# Point mutations in a minibinder against Holospora holo-[acyl-carrier-protein] synthase

The target is holo-[acyl-carrier-protein] synthase from Holospora: MEHNFLKSFQTVVGLGVDLLEVSRLKKKIQRHGENFLNRVFTEKEQSYCREKLNCYGHYASRFCAKEAFVKALGWGISNRCSWLDIEVFHDEKGRPNLNISEKVYTYLPWSRITTHLSISDEKHYACATVILLVPLEYL

The starting design is a helical minibinder of 73 residues: NETLEDRHRRWIARQKIKLARAAATVIEGNGFPEEAARLREIADRIEASDDFDEIDALVEEGMSIVRAVEAAN

Co-folded model of the target and the binder:
Amino acid sequence: MEHNFLKSFQTVVGLGVDLLEVSRLKKKIQRHGENFLNRVFTEKEQSYCREKLNCYGHYASRFCAKEAFVKALGWGISNRCSWLDIEVFHDEKGRPNLNISEKVYTYLPWSRITTHLSISDEKHYACATVILLVPLEYL
Amino acid sequence: NETLEDRHRRWIARQKIKLARAAATVIEGNGFPEEAARLREIADRIEASDDFDEIDALVEEGMSIVRAVEAAN
Repeated sequence: MEHNFLKSFQTVVGLGVDLLEVSRLKKKIQRHGENFLNRVFTEKEQSYCREKLNCYGHYASRFCAKEAFVKALGWGISNRCSWLDIEVFHDEKGRPNLNISEKVYTYLPWSRITTHLSISDEKHYACATVILLVPLEYL
Repeated sequence: NETLEDRHRRWIARQKIKLARAAATVIEGNGFPEEAARLREIADRIEASDDFDEIDALVEEGMSIVRAVEAAN
């Protein structure tokens, strides 16, 4: 059995930021309807956003979060990680967080990623920041 | 043109570099400055290399340094 004192340490492996004008996403949703929504957002995300007065702002912030995540990896949306492989949810304390599909993990050299997500959305803009950390034991 | 597989292998190498440099900082702080310097040099060599066989060998060398530090700790 190997002793690995590095287990208690994590390092940042990525940082991603995305900023989006809400009206641009609103236009895509209005033009393409449910086809666009179903391609980009999970049913849980759509249910959450539909219940909000500013539904387009909430859709925009989820879109930004997914973009920020793939940017943090140094990727783009692709076969390795599609829109539906990333799900924004709110934890038990109401804070936004990310669920990442098993498919994405098949492309990673790590079995665990810690994600930190911060979302801001206003009437006109949405912004998301993602920081990714991994344990040093995955060296 | 570089293949998608090659791009992914380079992305993996970059992740190894990040972890190696972070590990070097921890190792240095735990009283192993010479081993930390060696690990940083290995990370620099991985970053500069275009040869996946060389990169793989360097990664193995880096892991050996970490294991030696852990055994001595």

The site is an extended, mostly hydrophobic surface. At one end, target Leu73, Trp75 and Tyr107 through Trp110 form a patch flanked by Arg80. Target strand residues Thr11, Val13 and Val134 make up the middle, beside the C-terminal Leu136, Tyr138 and Leu139, and target Asn4, Phe5, Leu6 and Phe9 lie at the far end. The binder lays helix 1 along this surface, while helix 3 meets the target near both of its termini.

The structures described here are computed, as is every gain, loss or tie in binding, and none has been measured. Each mutant is built on and compared with the best design so far, which we call the parent.

## Lys16 to Met

The Lys16 to Met mutation in helix 1 severely compromises predicted affinity. The lysine only grazes target Tyr138 and Leu139, yet with methionine the binder can no longer be placed reliably on the target. Such light contacts do not explain so large a loss. The starting design remains the parent.

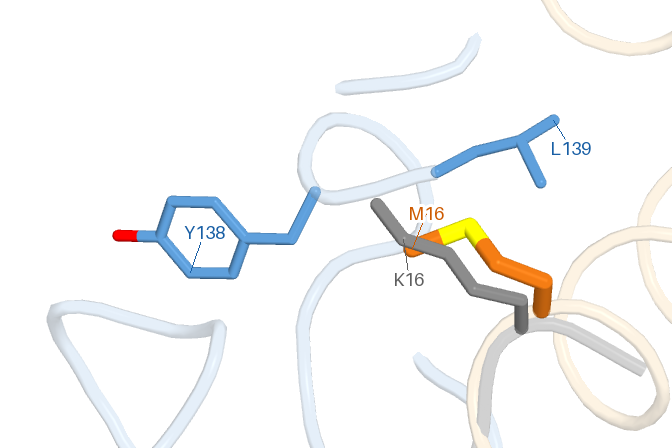
Binder Lys16 (gray) to Met (orange), with the mutant overlaid on the parent's pose and target Tyr138 and Leu139 in blue. Here and below, any dashes link polar atoms that lie close in one sampled model; the text goes by what most predictions agree on, which may be fewer bonds.

## Leu19 to Tyr

With Leu19 changed to Tyr, modelled binding is worse. From the middle of helix 1, the leucine nestles among target Thr11, Val134, Tyr138 and Leu139. Tyrosine lies along target Leu136 through Leu139 and hydrogen bonds to the Leu136 backbone, but gives up both strand residues. The new bond apparently cannot make up for the fit of a compact aliphatic side chain, so Leu19 stays.

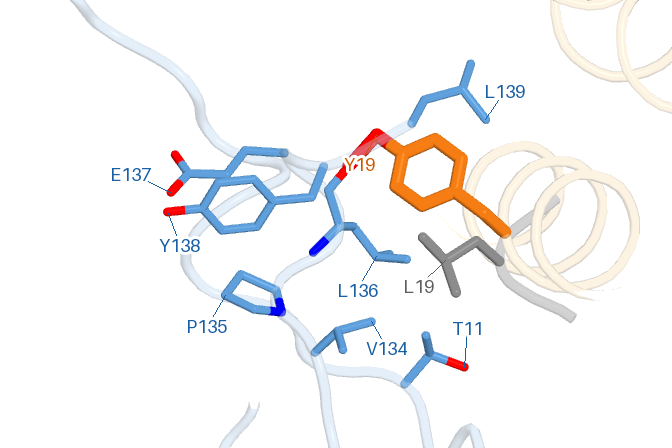
Binder Leu19 to Tyr, with target Thr11 and Val134 through Leu139.

## Glu70 to Asp

The model suggests that Glu70 to Asp leaves affinity higher than before. Both acids sit near the end of helix 3, against target Asn4 and Phe5, but aspartate adds a hydrogen bond to the Phe5 backbone. Being one methylene shorter probably positions the carboxylate better for the main chain. Although binder Asn30 loses touch with target Phe5, this mutant becomes the parent.

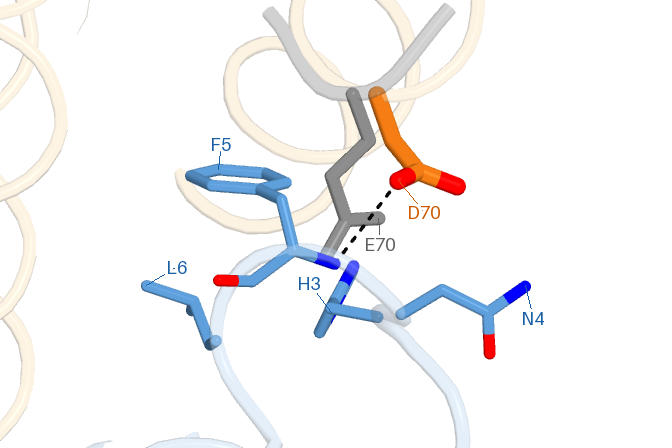
Binder Glu70 to Asp, with target His3, Asn4, Phe5 and Leu6.

## Ala23 to Ile

Ala23 to Ile is expected to impair binding. This helix 1 alanine rests against target Leu6, and isoleucine reaches Leu136 as well. Its neighbours gain some contacts and lose others, with binder Ala22 parting from target Leu136 and binder Ile27 from target Phe5. The added bulk may disturb how the helix sits, and the alanine is kept.

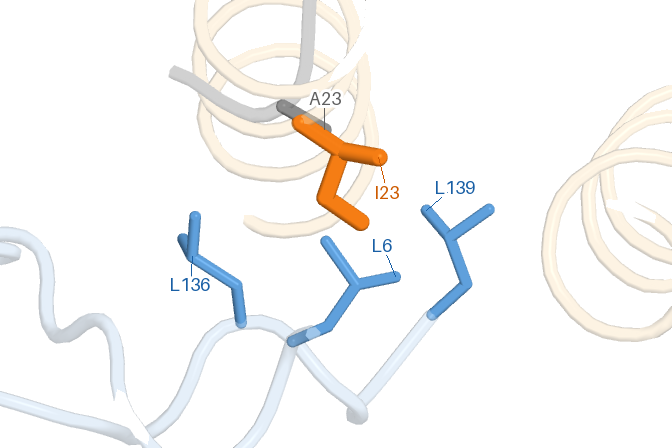
Binder Ala23 to Ile, with target Leu6, Leu136 and Leu139.

## His8 to Phe

Put Phe in place of binder His8, and computed affinity falls far below the parent's. Early in helix 1, the histidine leans on target Tyr107 and hydrogen bonds to both its backbone and target Arg80. The mutant yields no dependable bound arrangement. A phenyl ring can make neither hydrogen bond, which plausibly contributes to the loss, and His8 stays.

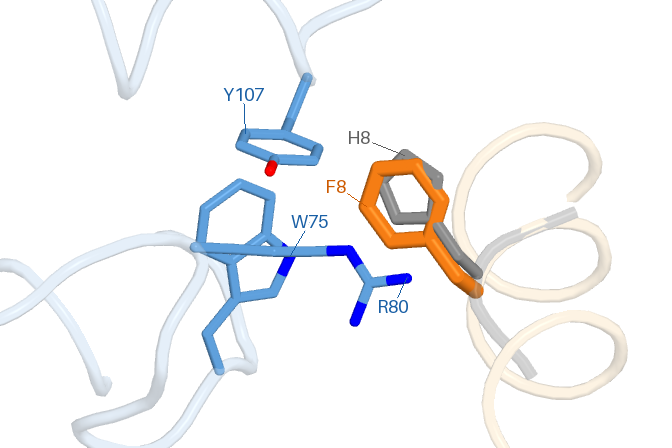
Binder His8 to Phe, with target Trp75, Arg80 and Tyr107.

## Leu4 to Asp

Set against the parent, the Leu4 to Asp mutant is predicted to bind tighter. The leucine, near the start of helix 1, has no lasting contact with the target, whereas aspartate forms a salt bridge with target Arg80. Binder His8 trades its hydrogen bond to that arginine for packing against it and target Trp75. The new charge pair is the likely source of the gain, and Asp4 joins Asp70 in the parent.

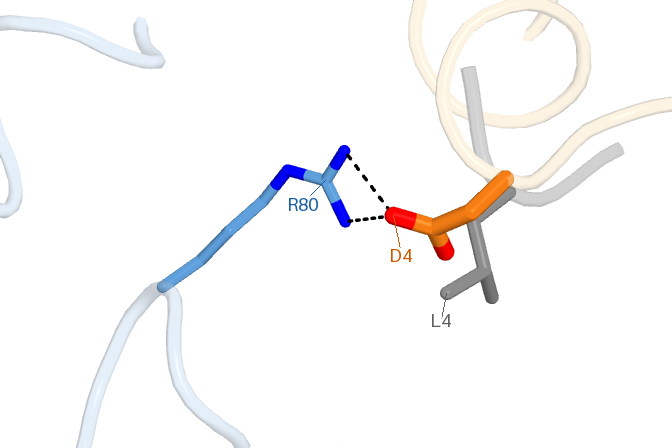
Binder Leu4 to Asp, with target Arg80.

## Trp11 to Val

The Trp11 to Val mutation sharply reduces predicted affinity. Projecting from helix 1, the indole spans target Leu73, Trp75, Leu108, Pro109 and Trp110, and donates a hydrogen bond to the Leu73 backbone. Valine has neither that reach nor a side-chain donor, and no convincing complex emerges. The tryptophan looks like an anchor and is retained.

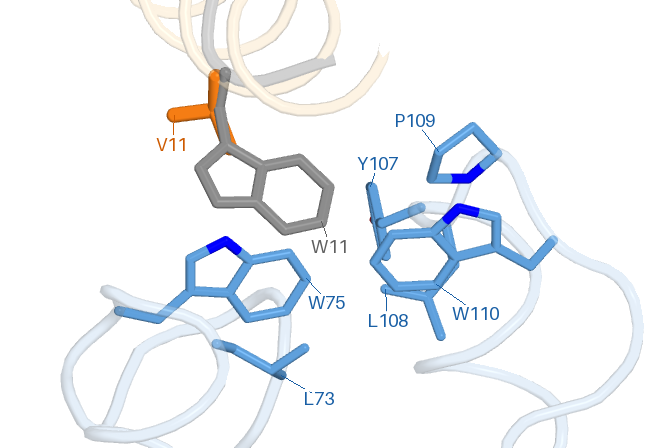
Binder Trp11 to Val, overlaid on the parent's pose, with target Leu73, Trp75 and Tyr107 through Trp110.

## Asn30 to Lys

With Asn30 changed to Lys, modelled binding is essentially unaffected. Either residue touches target Phe5 from the end of helix 1, and the packing changes elsewhere seem to amount to little. The position appears to tolerate a longer, charged side chain without profiting from it, so the parent keeps Asn30.

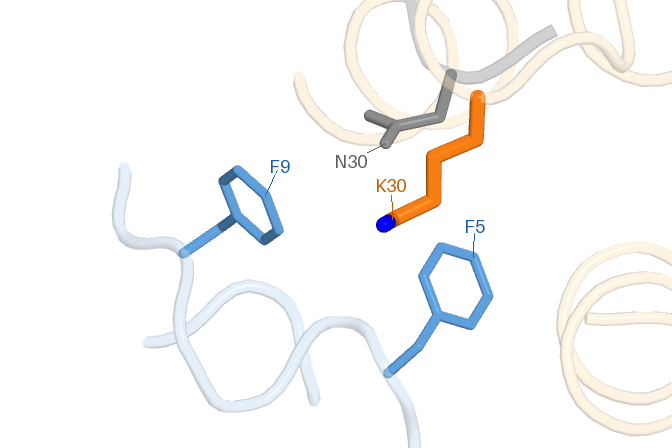
Binder Asn30 to Lys, with target Phe5 and Phe9.

## Met63 to Arg

The model suggests that Met63 to Arg raises affinity. The helix 3 methionine hardly reaches target Leu139, while arginine lies against it and hydrogen bonds to its backbone. In helix 1, Lys16 gains a hydrogen bond to the backbone of target Tyr138, and Leu19 picks up target Leu136. A long, positively charged donor probably suits the backbone oxygens at this end of the target chain. Arg63 is carried forward with Asp4 and Asp70.

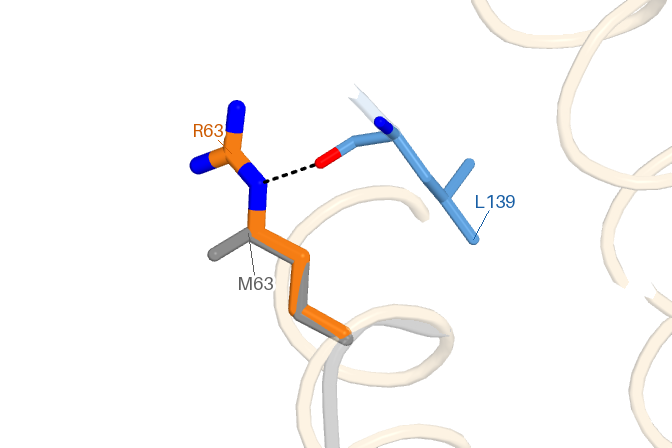
Binder Met63 to Arg, with target Leu139.

## Gln15 to Val

Gln15 to Val is expected to weaken binding. This helix 1 glutamine lies across target Pro109 and Trp110; valine keeps Trp110 but exchanges Pro109 for Val13. Along the helix, binder Trp11 also loses target Pro109, Lys18 its hydrogen bond to target Val13, and Leu19 its contact with target Thr11. The short, branched side chain seems to unsettle the middle of the interface, and Gln15 stays.

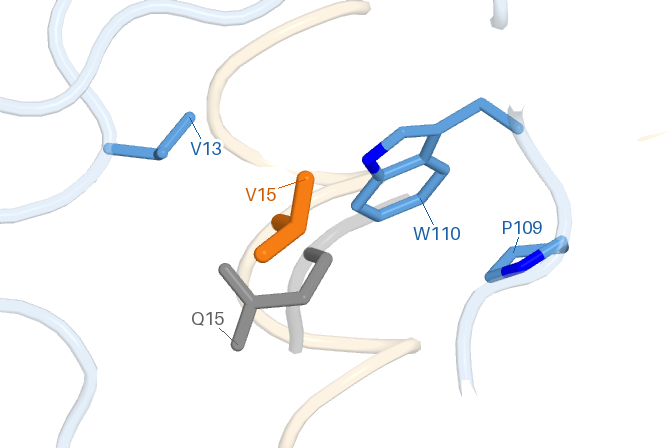
Binder Gln15 to Val, with target Val13, Pro109 and Trp110.

## Ala23 to Tyr

Put Tyr in place of binder Ala23, and computed affinity drops relative to the parent. The alanine now only brushes target Leu6, Leu136 and Leu139. Tyrosine engages the first two, but binder Leu19 and Ala22 lose target Leu136, and binder Val66 loses target Leu6. As with isoleucine, a larger residue appears to make its contacts at its neighbours' expense. The parent is unchanged.

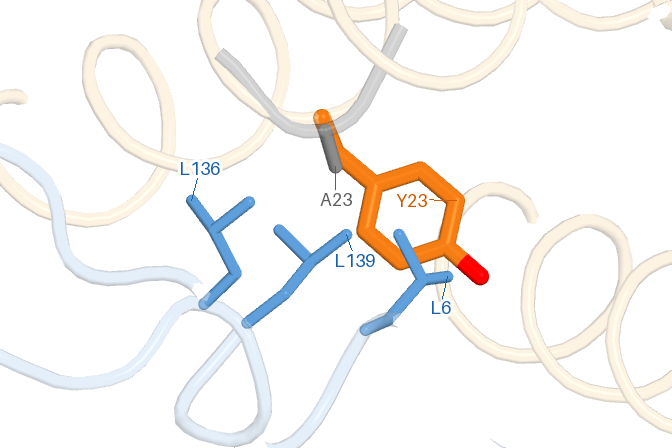
Binder Ala23 to Tyr, with target Leu6, Leu136 and Leu139.

## Glu47 to Ala

The Glu47 to Ala mutant and the parent are predicted to bind about equally well. Position 47 is on helix 2, where neither side chain makes a persistent contact with the target, which fits a neutral result. The mutation is not carried forward.

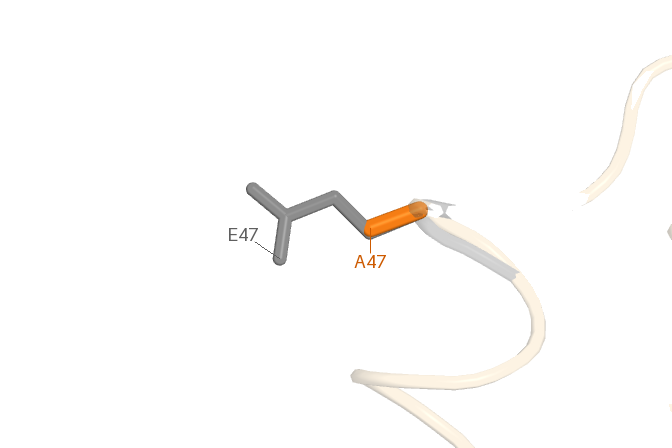
Binder Glu47 to Ala, with no target residue near enough to draw.

## Ala23 to Gln

The Ala23 to Gln mutation compromises predicted affinity. Where alanine makes only glancing contact, glutamine presses against target Leu136 and Leu139 and hydrogen bonds to the Glu137 backbone. Other contacts form along this terminal stretch, but binder Lys16 loses its bond to target Tyr138, and binder Leu19 leaves target Thr11 and Val134. Aliphatic, aromatic and polar replacements all fare worse, which points to size as the problem. Ala23 stays.

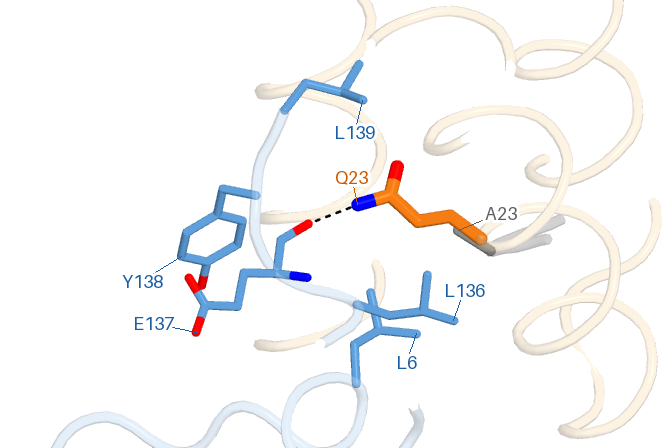
Binder Ala23 to Gln, with target Leu6 and Leu136 through Leu139.

## His8 to Leu

With His8 changed to Leu, modelled binding is worse. Leucine still touches target Arg80 and Tyr107, but lacks histidine's contact with Trp75 and its hydrogen bond to the Tyr107 backbone. Together with the phenylalanine mutant, this suggests that hydrophobic packing cannot stand in for the polar imidazole. The parent keeps His8.

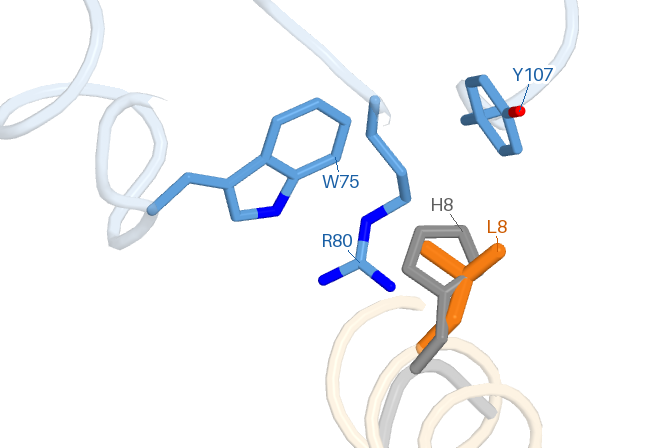
Binder His8 to Leu, with target Trp75, Arg80 and Tyr107.

## Lys16 to Leu

The model suggests that Lys16 to Leu leaves affinity lower than before. In this parent, the lysine hydrogen bonds to the backbone of target Tyr138 and rests on Leu139, while leucine merely skims both. Methionine and leucine each remove the charged amine, which may be what matters. The hydrogen bond cannot be the whole explanation, since methionine was costly before that bond appeared. Lys16 is retained.

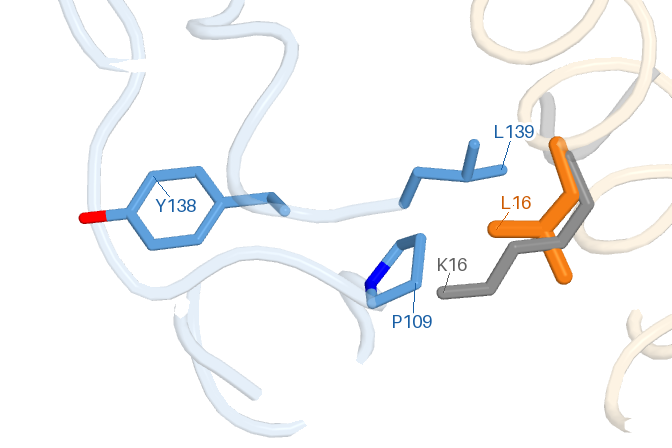
Binder Lys16 to Leu, with target Pro109, Tyr138 and Leu139.

## Ala22 to Tyr

Set against the parent, the Ala22 to Tyr mutant is predicted to bind far more weakly. Both side chains meet target Thr11 and Leu136 from helix 1, and the mutant even gains contacts elsewhere, so the contacts do not account for the drop. One possibility is that the ring crowds a space suited to a methyl group. Ala22 stays.

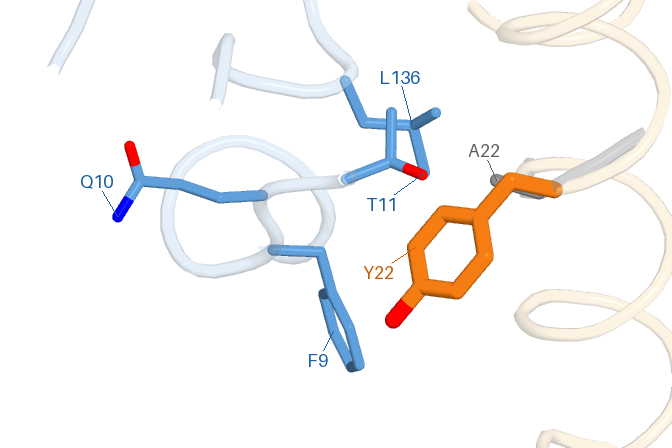
Binder Ala22 to Tyr, with target Phe9, Gln10, Thr11 and Leu136.

## The design with Asp4, Arg63 and Asp70

The best design of the series combines Leu4 to Asp, Met63 to Arg and Glu70 to Asp. Its interface is modelled with confidence, and its predicted binding is far better than that of the starting design.

Its sequence is: NETDEDRHRRWIARQKIKLARAAATVIEGNGFPEEAARLREIADRIEASDDFDEIDALVEEGRSIVRAVDAAN

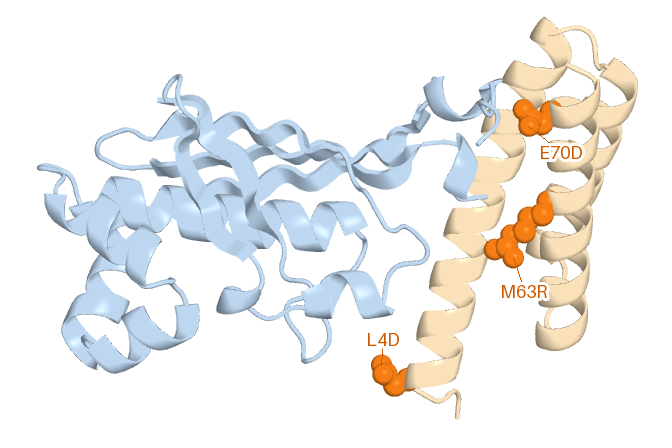
The whole final complex, with the target in pale blue, the binder in pale orange and the side chains of binder Asp4, Arg63 and Asp70 as orange spheres.

## What this target wants from a binder

The predictions favor an interface carried mainly by helix 1. Binder position 11 calls for a broad ring with a hydrogen-bond donor, as tryptophan offers to the patch around target Leu73 and Trp110. Position 19 suits a leucine that bridges the target's strands and C-terminal residues. Around them, polar side chains are preferred to the hydrophobic replacements tried: His8 at target Tyr107, Gln15 across target Pro109 and Trp110, and Lys16 beside target Tyr138. Binder Val26, Val66 and Val69 cover the region of target Phe5 and Leu6, though no mutant tests them.

The predicted gains come from charged residues at the edges of this hydrophobic surface. These are an acid at position 4 for target Arg80, a long basic donor at 63 for the backbone of target Leu139, and a short acid at 70 for the backbone of target Phe5. The substitutions tried at binder positions 30 and 47 make little difference.

The predictions argue against shrinking Trp11, putting tyrosine at 19, stripping the polar groups from 8, 15 or 16, and enlarging the alanines at 22 and 23. At those alanines, larger side chains add contacts in the modelled complex and still lower predicted affinity, so both are best kept small.